The site posed a problem of mixed chemistry: a binder had to cover exposed leucine and valine side chains on a β-sheet while accommodating an acidic loop and a pair of histidines nearby. The target was a fatty acid kinase subunit A-like middle domain-containing protein from the Terrabacteria group, possibly a single domain of it. All structures and binding effects described here, however plausible, were computed and not measured.

Target sequence: MLEFKYDTQLLIEGENLDEDAINDYFTNNFKGDCLLAVGDEELIKIHFHTNEPWEVMEYCSSLGEIYDIVIEDMDRQARGLHG

Starting minibinder, 84 residues: SLKLERLSNIVLPEIRRRLDEMGVPYEILIIRRPTYTRFVITLTYEHQAYVVDVVQDPNDPSLFHVTLRDSEGNVIKEKEVYVN

Structure prediction before any mutation:
């Protein structure tokens, strides 16, 4: 059993995106691990393991257009199931 | 343009080839801006996440500056790579 079951990945396209502020927001507001929030002022890639991917999507959608969204259930994958 | 053709036809395939040889899951994000081109490669290895930044030298189109960082932003390794 994994501590954080959802592998959550997405892109944020916007303007004046602040990579450091996004990293700080994740650290302060979401439980998870394996955080990557990287890019520039117009495009950020998010990678994060969490149990509440809907919270992550809500926050990220407030920053810009979100797309290439992939959420996979790693606990199911570890059991040989489709996740 | 010739620079865009070189990036897509020579540099990107070389990056993919080297990453494929590592045998770990990866994704490549290409960021093209008027003043720079940057490849941001995200890797997952042993349940940890890493970023490889590849930035073309502004004065030598065959030279690339490569930086490996962990998820805390620490630089683990830096190198310069010539791709022809």
């Amino acid at each position: 059993m994994l501590e954080f079951k959802y592998d959550t990945q997405l892109l944020i396209e916007g303007e004046n995106l602040d990579e450091d502020a996004i990293n700080d927001y994740f650290t302060n507001n979401f439980k998870g691990d394996c955080l990557l929030a990287v890019g520039d002022e117009e495009l950020i890639k998010i990678h994060f393991h969490t149990n509440e991917p809907w919270e992550v999507m809500e926050y990220c959608s407030s920053l810009g257009e979100i797309y290439d969204i992939v959420i996979e259930d790693m606990d199911r994958q570890a059991r040989g199931l489709h996740g | 343009s010739l620079k865009l053709e070189r990036l897509s036809n020579i540099v990107l395939p070389e990056i993919r080839r080297r990453l494929d040889e590592m045998g770990v899951p990866y994704e490549i994000l290409i960021i093209r801006r008027p003043t720079y081109t940057r490849f941001v490669i995200t890797l997952t290895y042993e349940h940890q996440a890493y970023v490889v930044d590849v930035v073309q030298d502004p004065n030598d189109p065959s030279l690339f500056h490569v930086t490996l960082r962990d998820s805390e932003g620490n630089v683990i390794k830096e190198k310069e790579v010539y791709v022809n």

In the starting model, the binder's first strand laid L29 against target L11 and L43, and I31 against target G39. Salt bridges flanked them, from E27 to target K45 and from R33 to target D40 and E42. On the second strand, Y36 hydrogen-bonded to target D40 and R38 to the backbone of target G39, while V40 and T42 rested on target V38 and L36, respectively. Third-strand A49 and V51 also covered target L36, with A49 reaching target C34. Every edit below was to the binder.

Trial 1, R33G+H47K+Y50W, was computed to be strongly unfavorable. No reliable bound arrangement emerged, and the starting design remained the incumbent. Binder H47, in a loop, and Y50 had only grazed the target, so removing the R33 salt bridges was the likeliest cause, though it was not isolated.

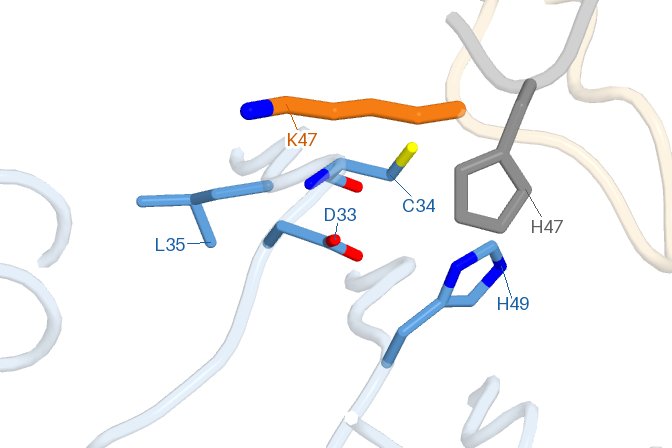
H47K laid onto the earlier pose near target D33, C34, L35 and H49, with the old side chain gray, the new one orange and target residues blue. Each close-up shows one of several predicted models, with close polar atoms joined by dashes; a bond that most other predictions lack is treated as absent in the text.

With I31M+T44E+K77R in trial 2, the modelled interface improved. The longer, flexible methionine kept the contact with target G39 and added D40 and L43. On the second strand, T44 had scarcely reached target H47, whereas glutamate hydrogen-bonded to both H47 and H49, despite the like charge of target D7 nearby. Position 77 made no lasting contact either way, which suggested that the other two edits mattered more. All three entered the incumbent.

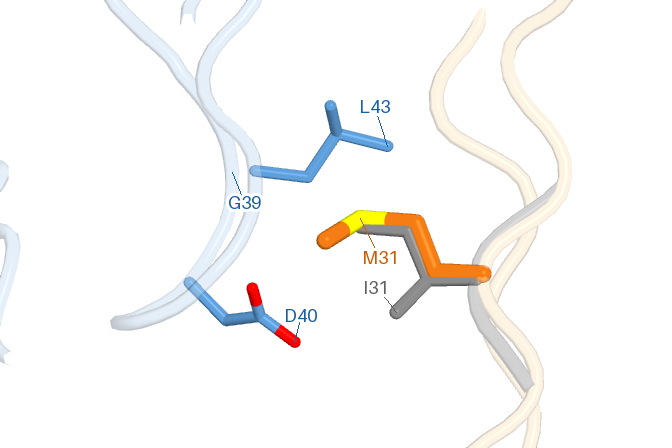
I31M beside target G39, D40 and L43.

Trial 3 introduced E27K+R33Y+R38K+A49V, and the modelled interface deteriorated sharply. The variant could not be placed with confidence and was dropped. Binder E27 only brushed the target in the incumbent, but tyrosine removed the charge R33 had offered the acidic loop. Lysine may also have replaced the R38 backbone hydrogen bond poorly, and valine may have crowded target C34 and L36.

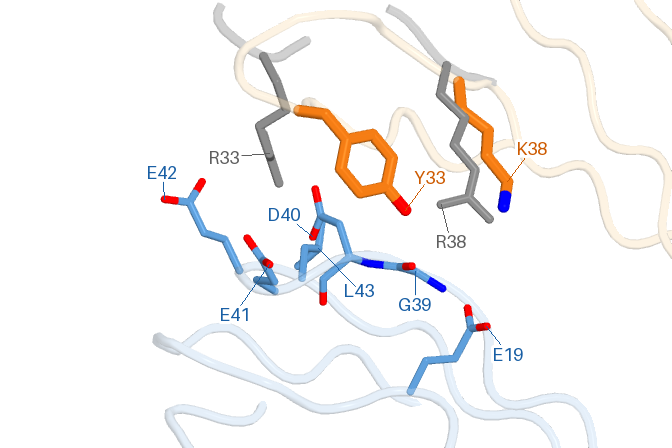
R33Y and R38K with target E19, G39, D40, E41, E42 and L43.

In trial 4, L29K+M31E+Y36K was computed to be highly unfavorable. Two hydrophobic side chains that had shared target L43 became charged, and the tyrosine bonded to target D40 was gone. No dependable complex resulted, plausibly because burying charge is costly and E31 would have faced an acidic loop.

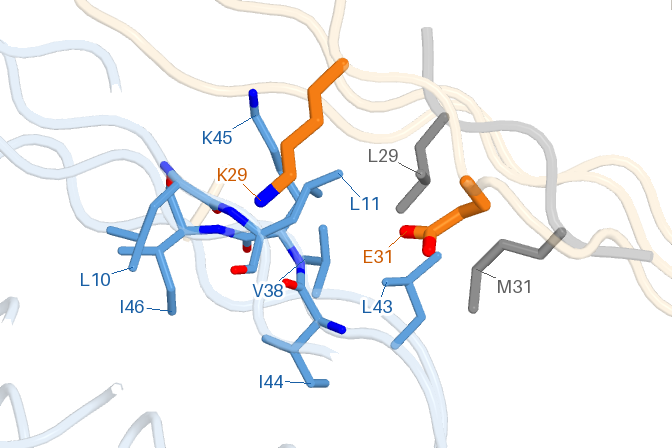
M31E and L29K superposed on the earlier pose, near target L11, V38, L43 and K45.

R38A+A49Q+S71K, trial 5, brought a large deterioration of the modelled interface. Alanine could not reproduce the arginine's hydrogen bond to target G39, and glutamine put a larger polar group where A49 had fitted against target C34 and L36. Loop residue S71 had been peripheral. With the binder's placement uncertain, these effects could not be separated.

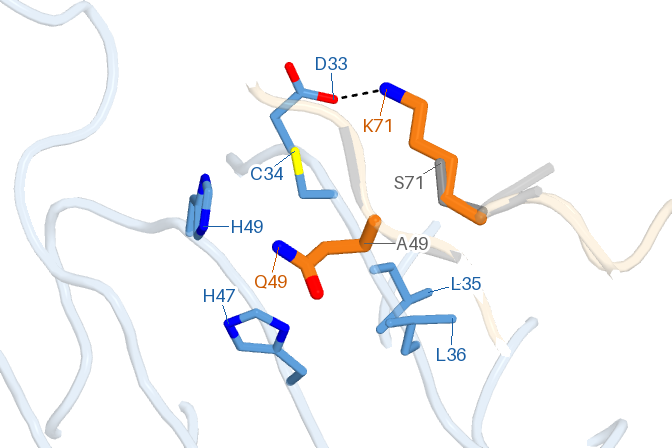
S71K and A49Q with target D33, C34, L35, L36, H47 and H49.

For trial 6, L29Y+E44P+Y50W, the computed effect was very unfavorable. Proline lacked the carboxylate that had engaged the target histidines, and tyrosine may have been too bulky for the leucine's place on target L11 and L43. No trustworthy complex was available to check either idea.

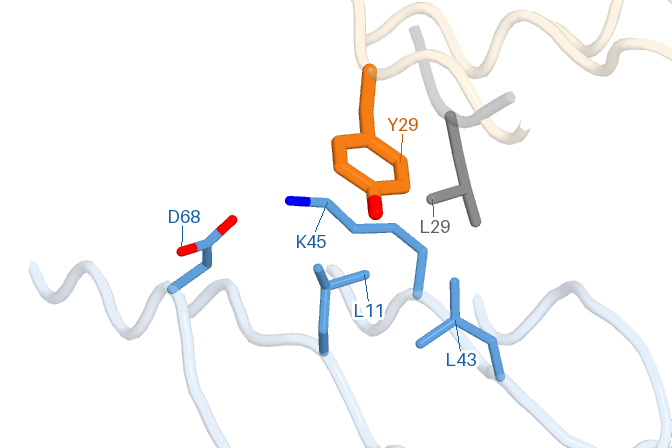
L29Y with target L11, L43, K45 and D68.

Trial 7 combined E27P+L29P+V40K+A49Q, and the modelled interface deteriorated severely. Prolines lack the backbone NH used in sheet pairing, so two could have disrupted the first strand. Lysine and glutamine also replaced nonpolar contacts with target V38, C34 and L36. The binder found no convincing position, and the trial 2 design stayed the incumbent.

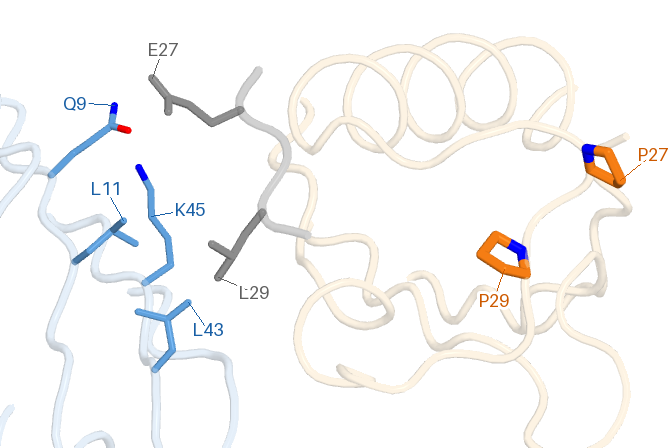
L29P and E27P laid onto the earlier pose beside target Q9, L11, L43 and K45.

In trial 8, R17E+Y36K+E44P was computed to be unfavorable. The hydrogen bonds from Y36 to target D40 and from E44 to target H47 and H49 vanished, and neither replacement held a contact. Helix position 17 had none before or after. Elsewhere, R38 lost its packing against target G39, and A49 against target C34. The variant was discarded, but a complex was still modelled, suggesting that neither Y36K nor E44P alone explained the larger losses in trials 4 and 6.

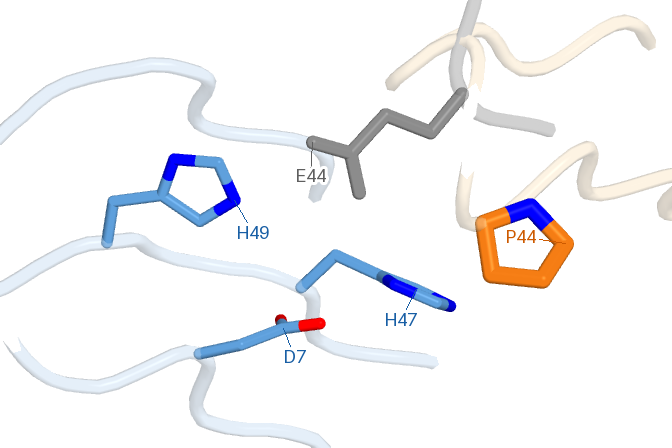
E44P with target D7, H47 and H49.

Trial 9, L29Y+T42Y+Q48N+Y50W, was computed to be markedly unfavorable. Binder Q48 and Y50 had been marginal, but L29 and T42 had sat directly on target leucines. Aromatic rings there may have held the sheets apart, although the bound geometry was too uncertain to show it.

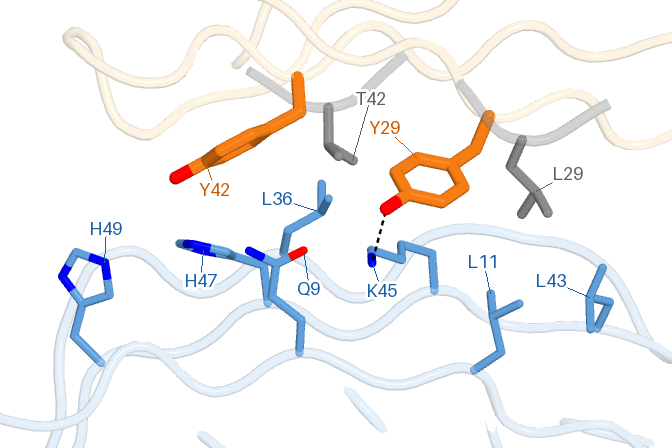
L29Y and T42Y with target Q9, L11, L36, L43, K45, H47 and H49.

After M31L+R33S+H47F in trial 10, the modelled interface deteriorated greatly, leaving no credible placement. Serine could not form the salt bridges to target D40 and E42, and branched leucine may have lacked methionine's reach. Binder H47 had only skimmed target C34. As in trials 1 and 3, suspicion fell on the loss of R33, again in the company of other edits.

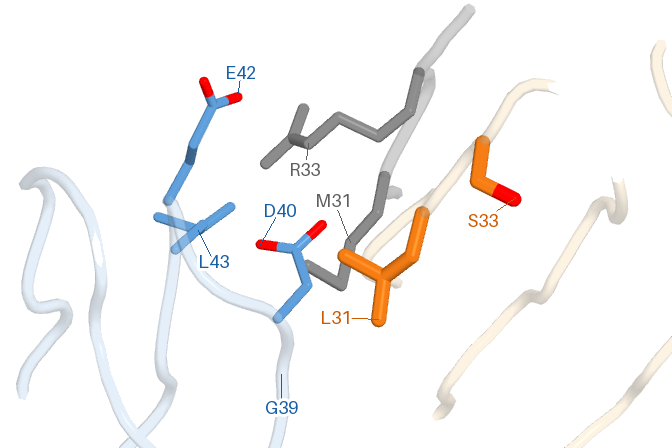
M31L and R33S with target G39, D40, E42 and L43.

Trial 11, L2E+I30V+P61I, was computed to be favorable and became the incumbent. These positions, in the first helix, the first strand and a loop, had no persistent target contact before or after, so the contacts did not explain the gain. The hydrogen bond from Y36 to target D40 was actually lost, implying that it was dispensable.

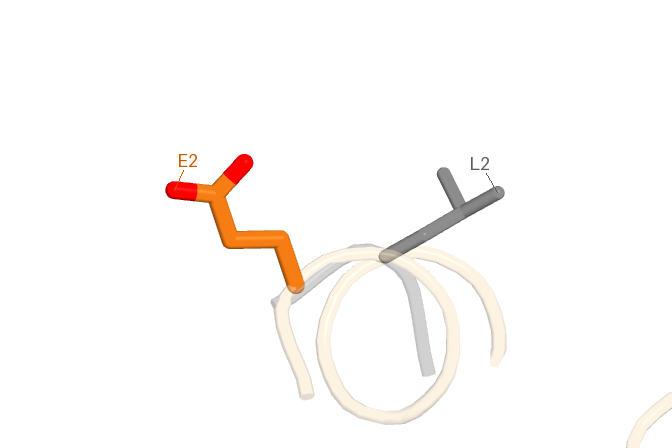
L2E with the old binder laid onto the new pose and no target residue near enough to draw.

Trial 12 made L7Y+Y45F+I76Y+K79E, and the modelled interface improved. All four edits were carried forward. Neither the old nor the new residues, in the first helix and the second and fifth strands, engaged the target steadily. An effect on the binder's own fold was possible but unproven.

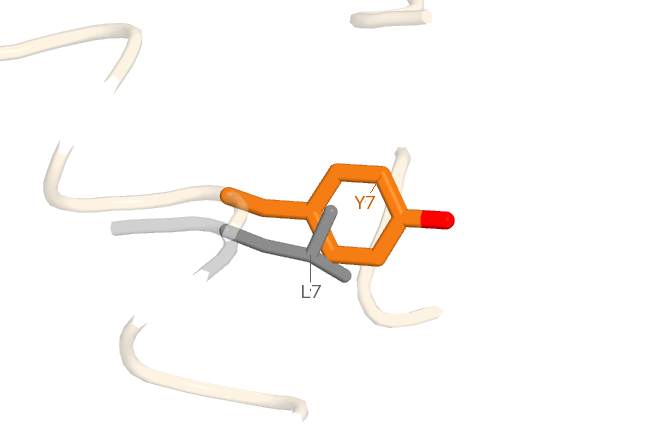
L7Y, with no target residue within drawing distance.

In trial 13, V40A+E44Q+S71N was computed to be strongly unfavorable. Alanine hardly reached target V38, which valine had covered. Glutamine kept the hydrogen bond and packing with target H47 but lost the bond to H49. Packing also disappeared between L29 and target L11, M31 and target L43, and R38 and target G39. N71 traded contact with target C34 for a hydrogen bond to the L35 backbone, while binder E27 and Y36 regained their starting polar partners. These polar gains apparently could not make up for the losses.

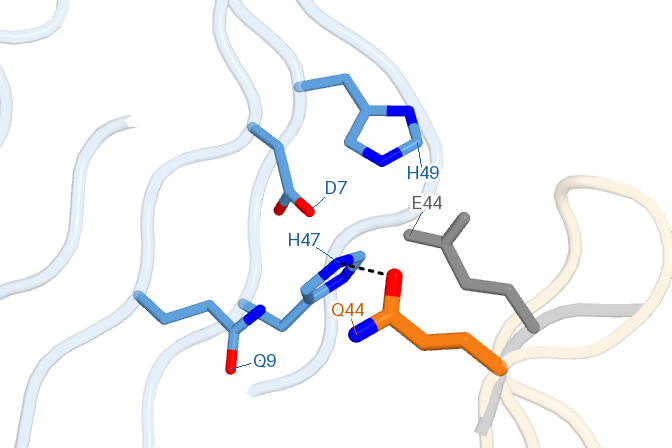
E44Q with target D7, Q9, H47 and H49.

With L29K+Y50T+V51I in trial 14, the modelled interface deteriorated steeply, and no well-defined complex remained. As in trial 4, lysine put a charge where leucine had covered target L11 and L43. Binder Y50 had contributed little contact, but V51 lay against target L36 and V38, where isoleucine's extra bulk could also have hurt.

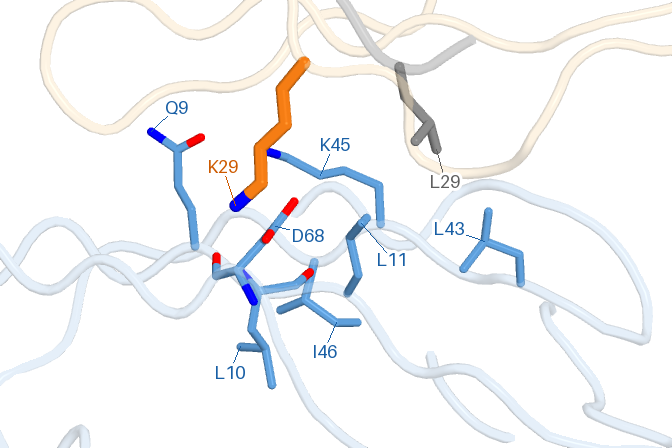
L29K superposed on the earlier pose, near target Q9, L11, L43 and K45.

Trial 15, L29I+R33Q+E44I, was computed to be very unfavorable. I29 held target L43 but lost L11, hinting that shape mattered as well as hydrophobicity. Q33 let go of the acidic loop. I44 rested on target Q9 and H47 without the histidine hydrogen bonds. Binder T42 gained contact with target K45, while R38 lost its packing on target G39. Removing the negative charge beside target D7 did not rescue the combination.

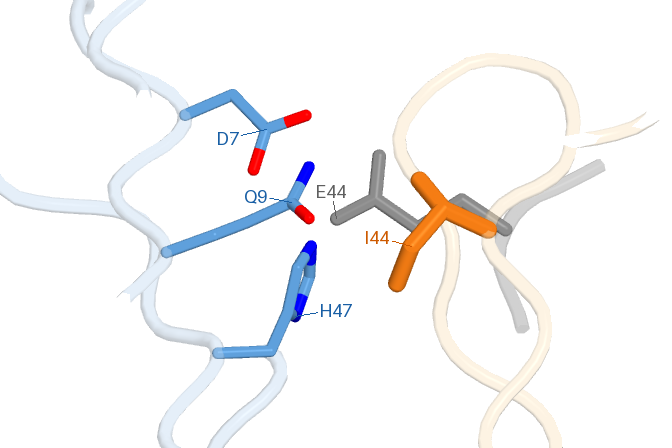
E44I near target D7, Q9 and H47, with the old binder laid onto the new pose.

Under M31K+Y36W+E44Q+R69G in trial 16, the modelled interface deteriorated heavily, and the incumbent stood. Binder Y36 and R69 had made only glancing contact, so charging position 31 beside target L43 and altering the histidines' partner seemed likelier causes. The variant's placement was too doubtful to tell.

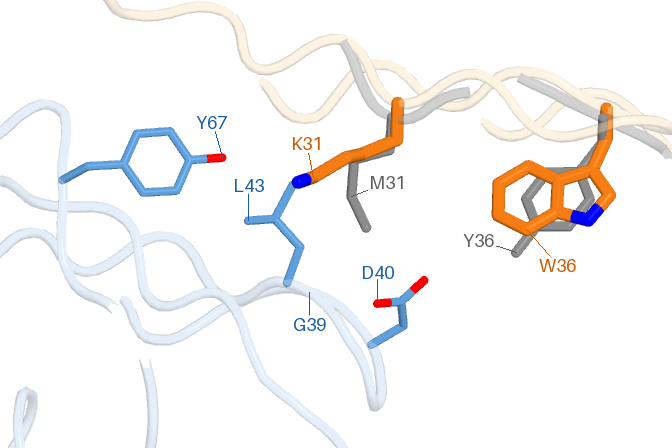
M31K and Y36W laid onto the earlier pose near target G39, D40, L43 and Y67.

The best design was that of trial 12, carrying L2E+L7Y+I30V+I31M+T44E+Y45F+P61I+I76Y+K77R+K79E. Its interface was confidently predicted and computed to be far more favorable than the starting one.

Final sequence: SEKLERYSNIVLPEIRRRLDEMGVPYEILVMRRPTYTRFVITLEFEHQAYVVDVVQDPNDISLFHVTLRDSEGNVYREEEVYVN

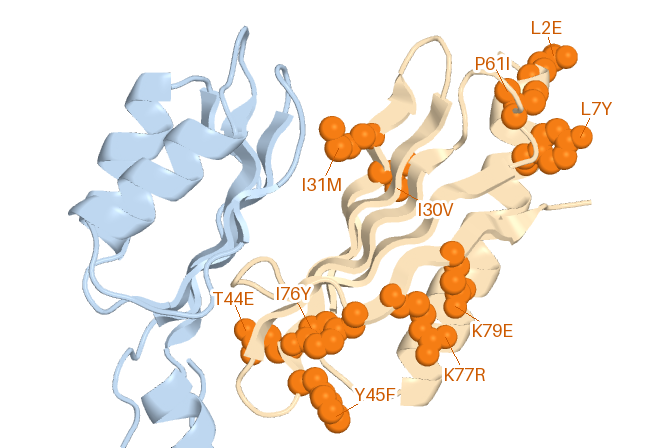
The final complex, with the target pale blue, the binder pale orange and side chains that differ from the start as orange spheres.

The predictions favored a close-fitting, largely nonpolar center: leucine at binder position 29 for target L11 and L43, methionine at 31 for target G39, D40 and L43, and compact V40, T42, A49 and V51 over target C34, L36 and V38, with S71 also against C34. Around it they favored R33 for target D40 and E42, R38 for the target G39 backbone, and E44 for target H47 and H49. They disfavored combinations that put charge or bulk into the center, reduced its packing, placed proline in contacting strands, or removed those three polar partners. Because no edit was tried alone, each single-position preference remained an inference.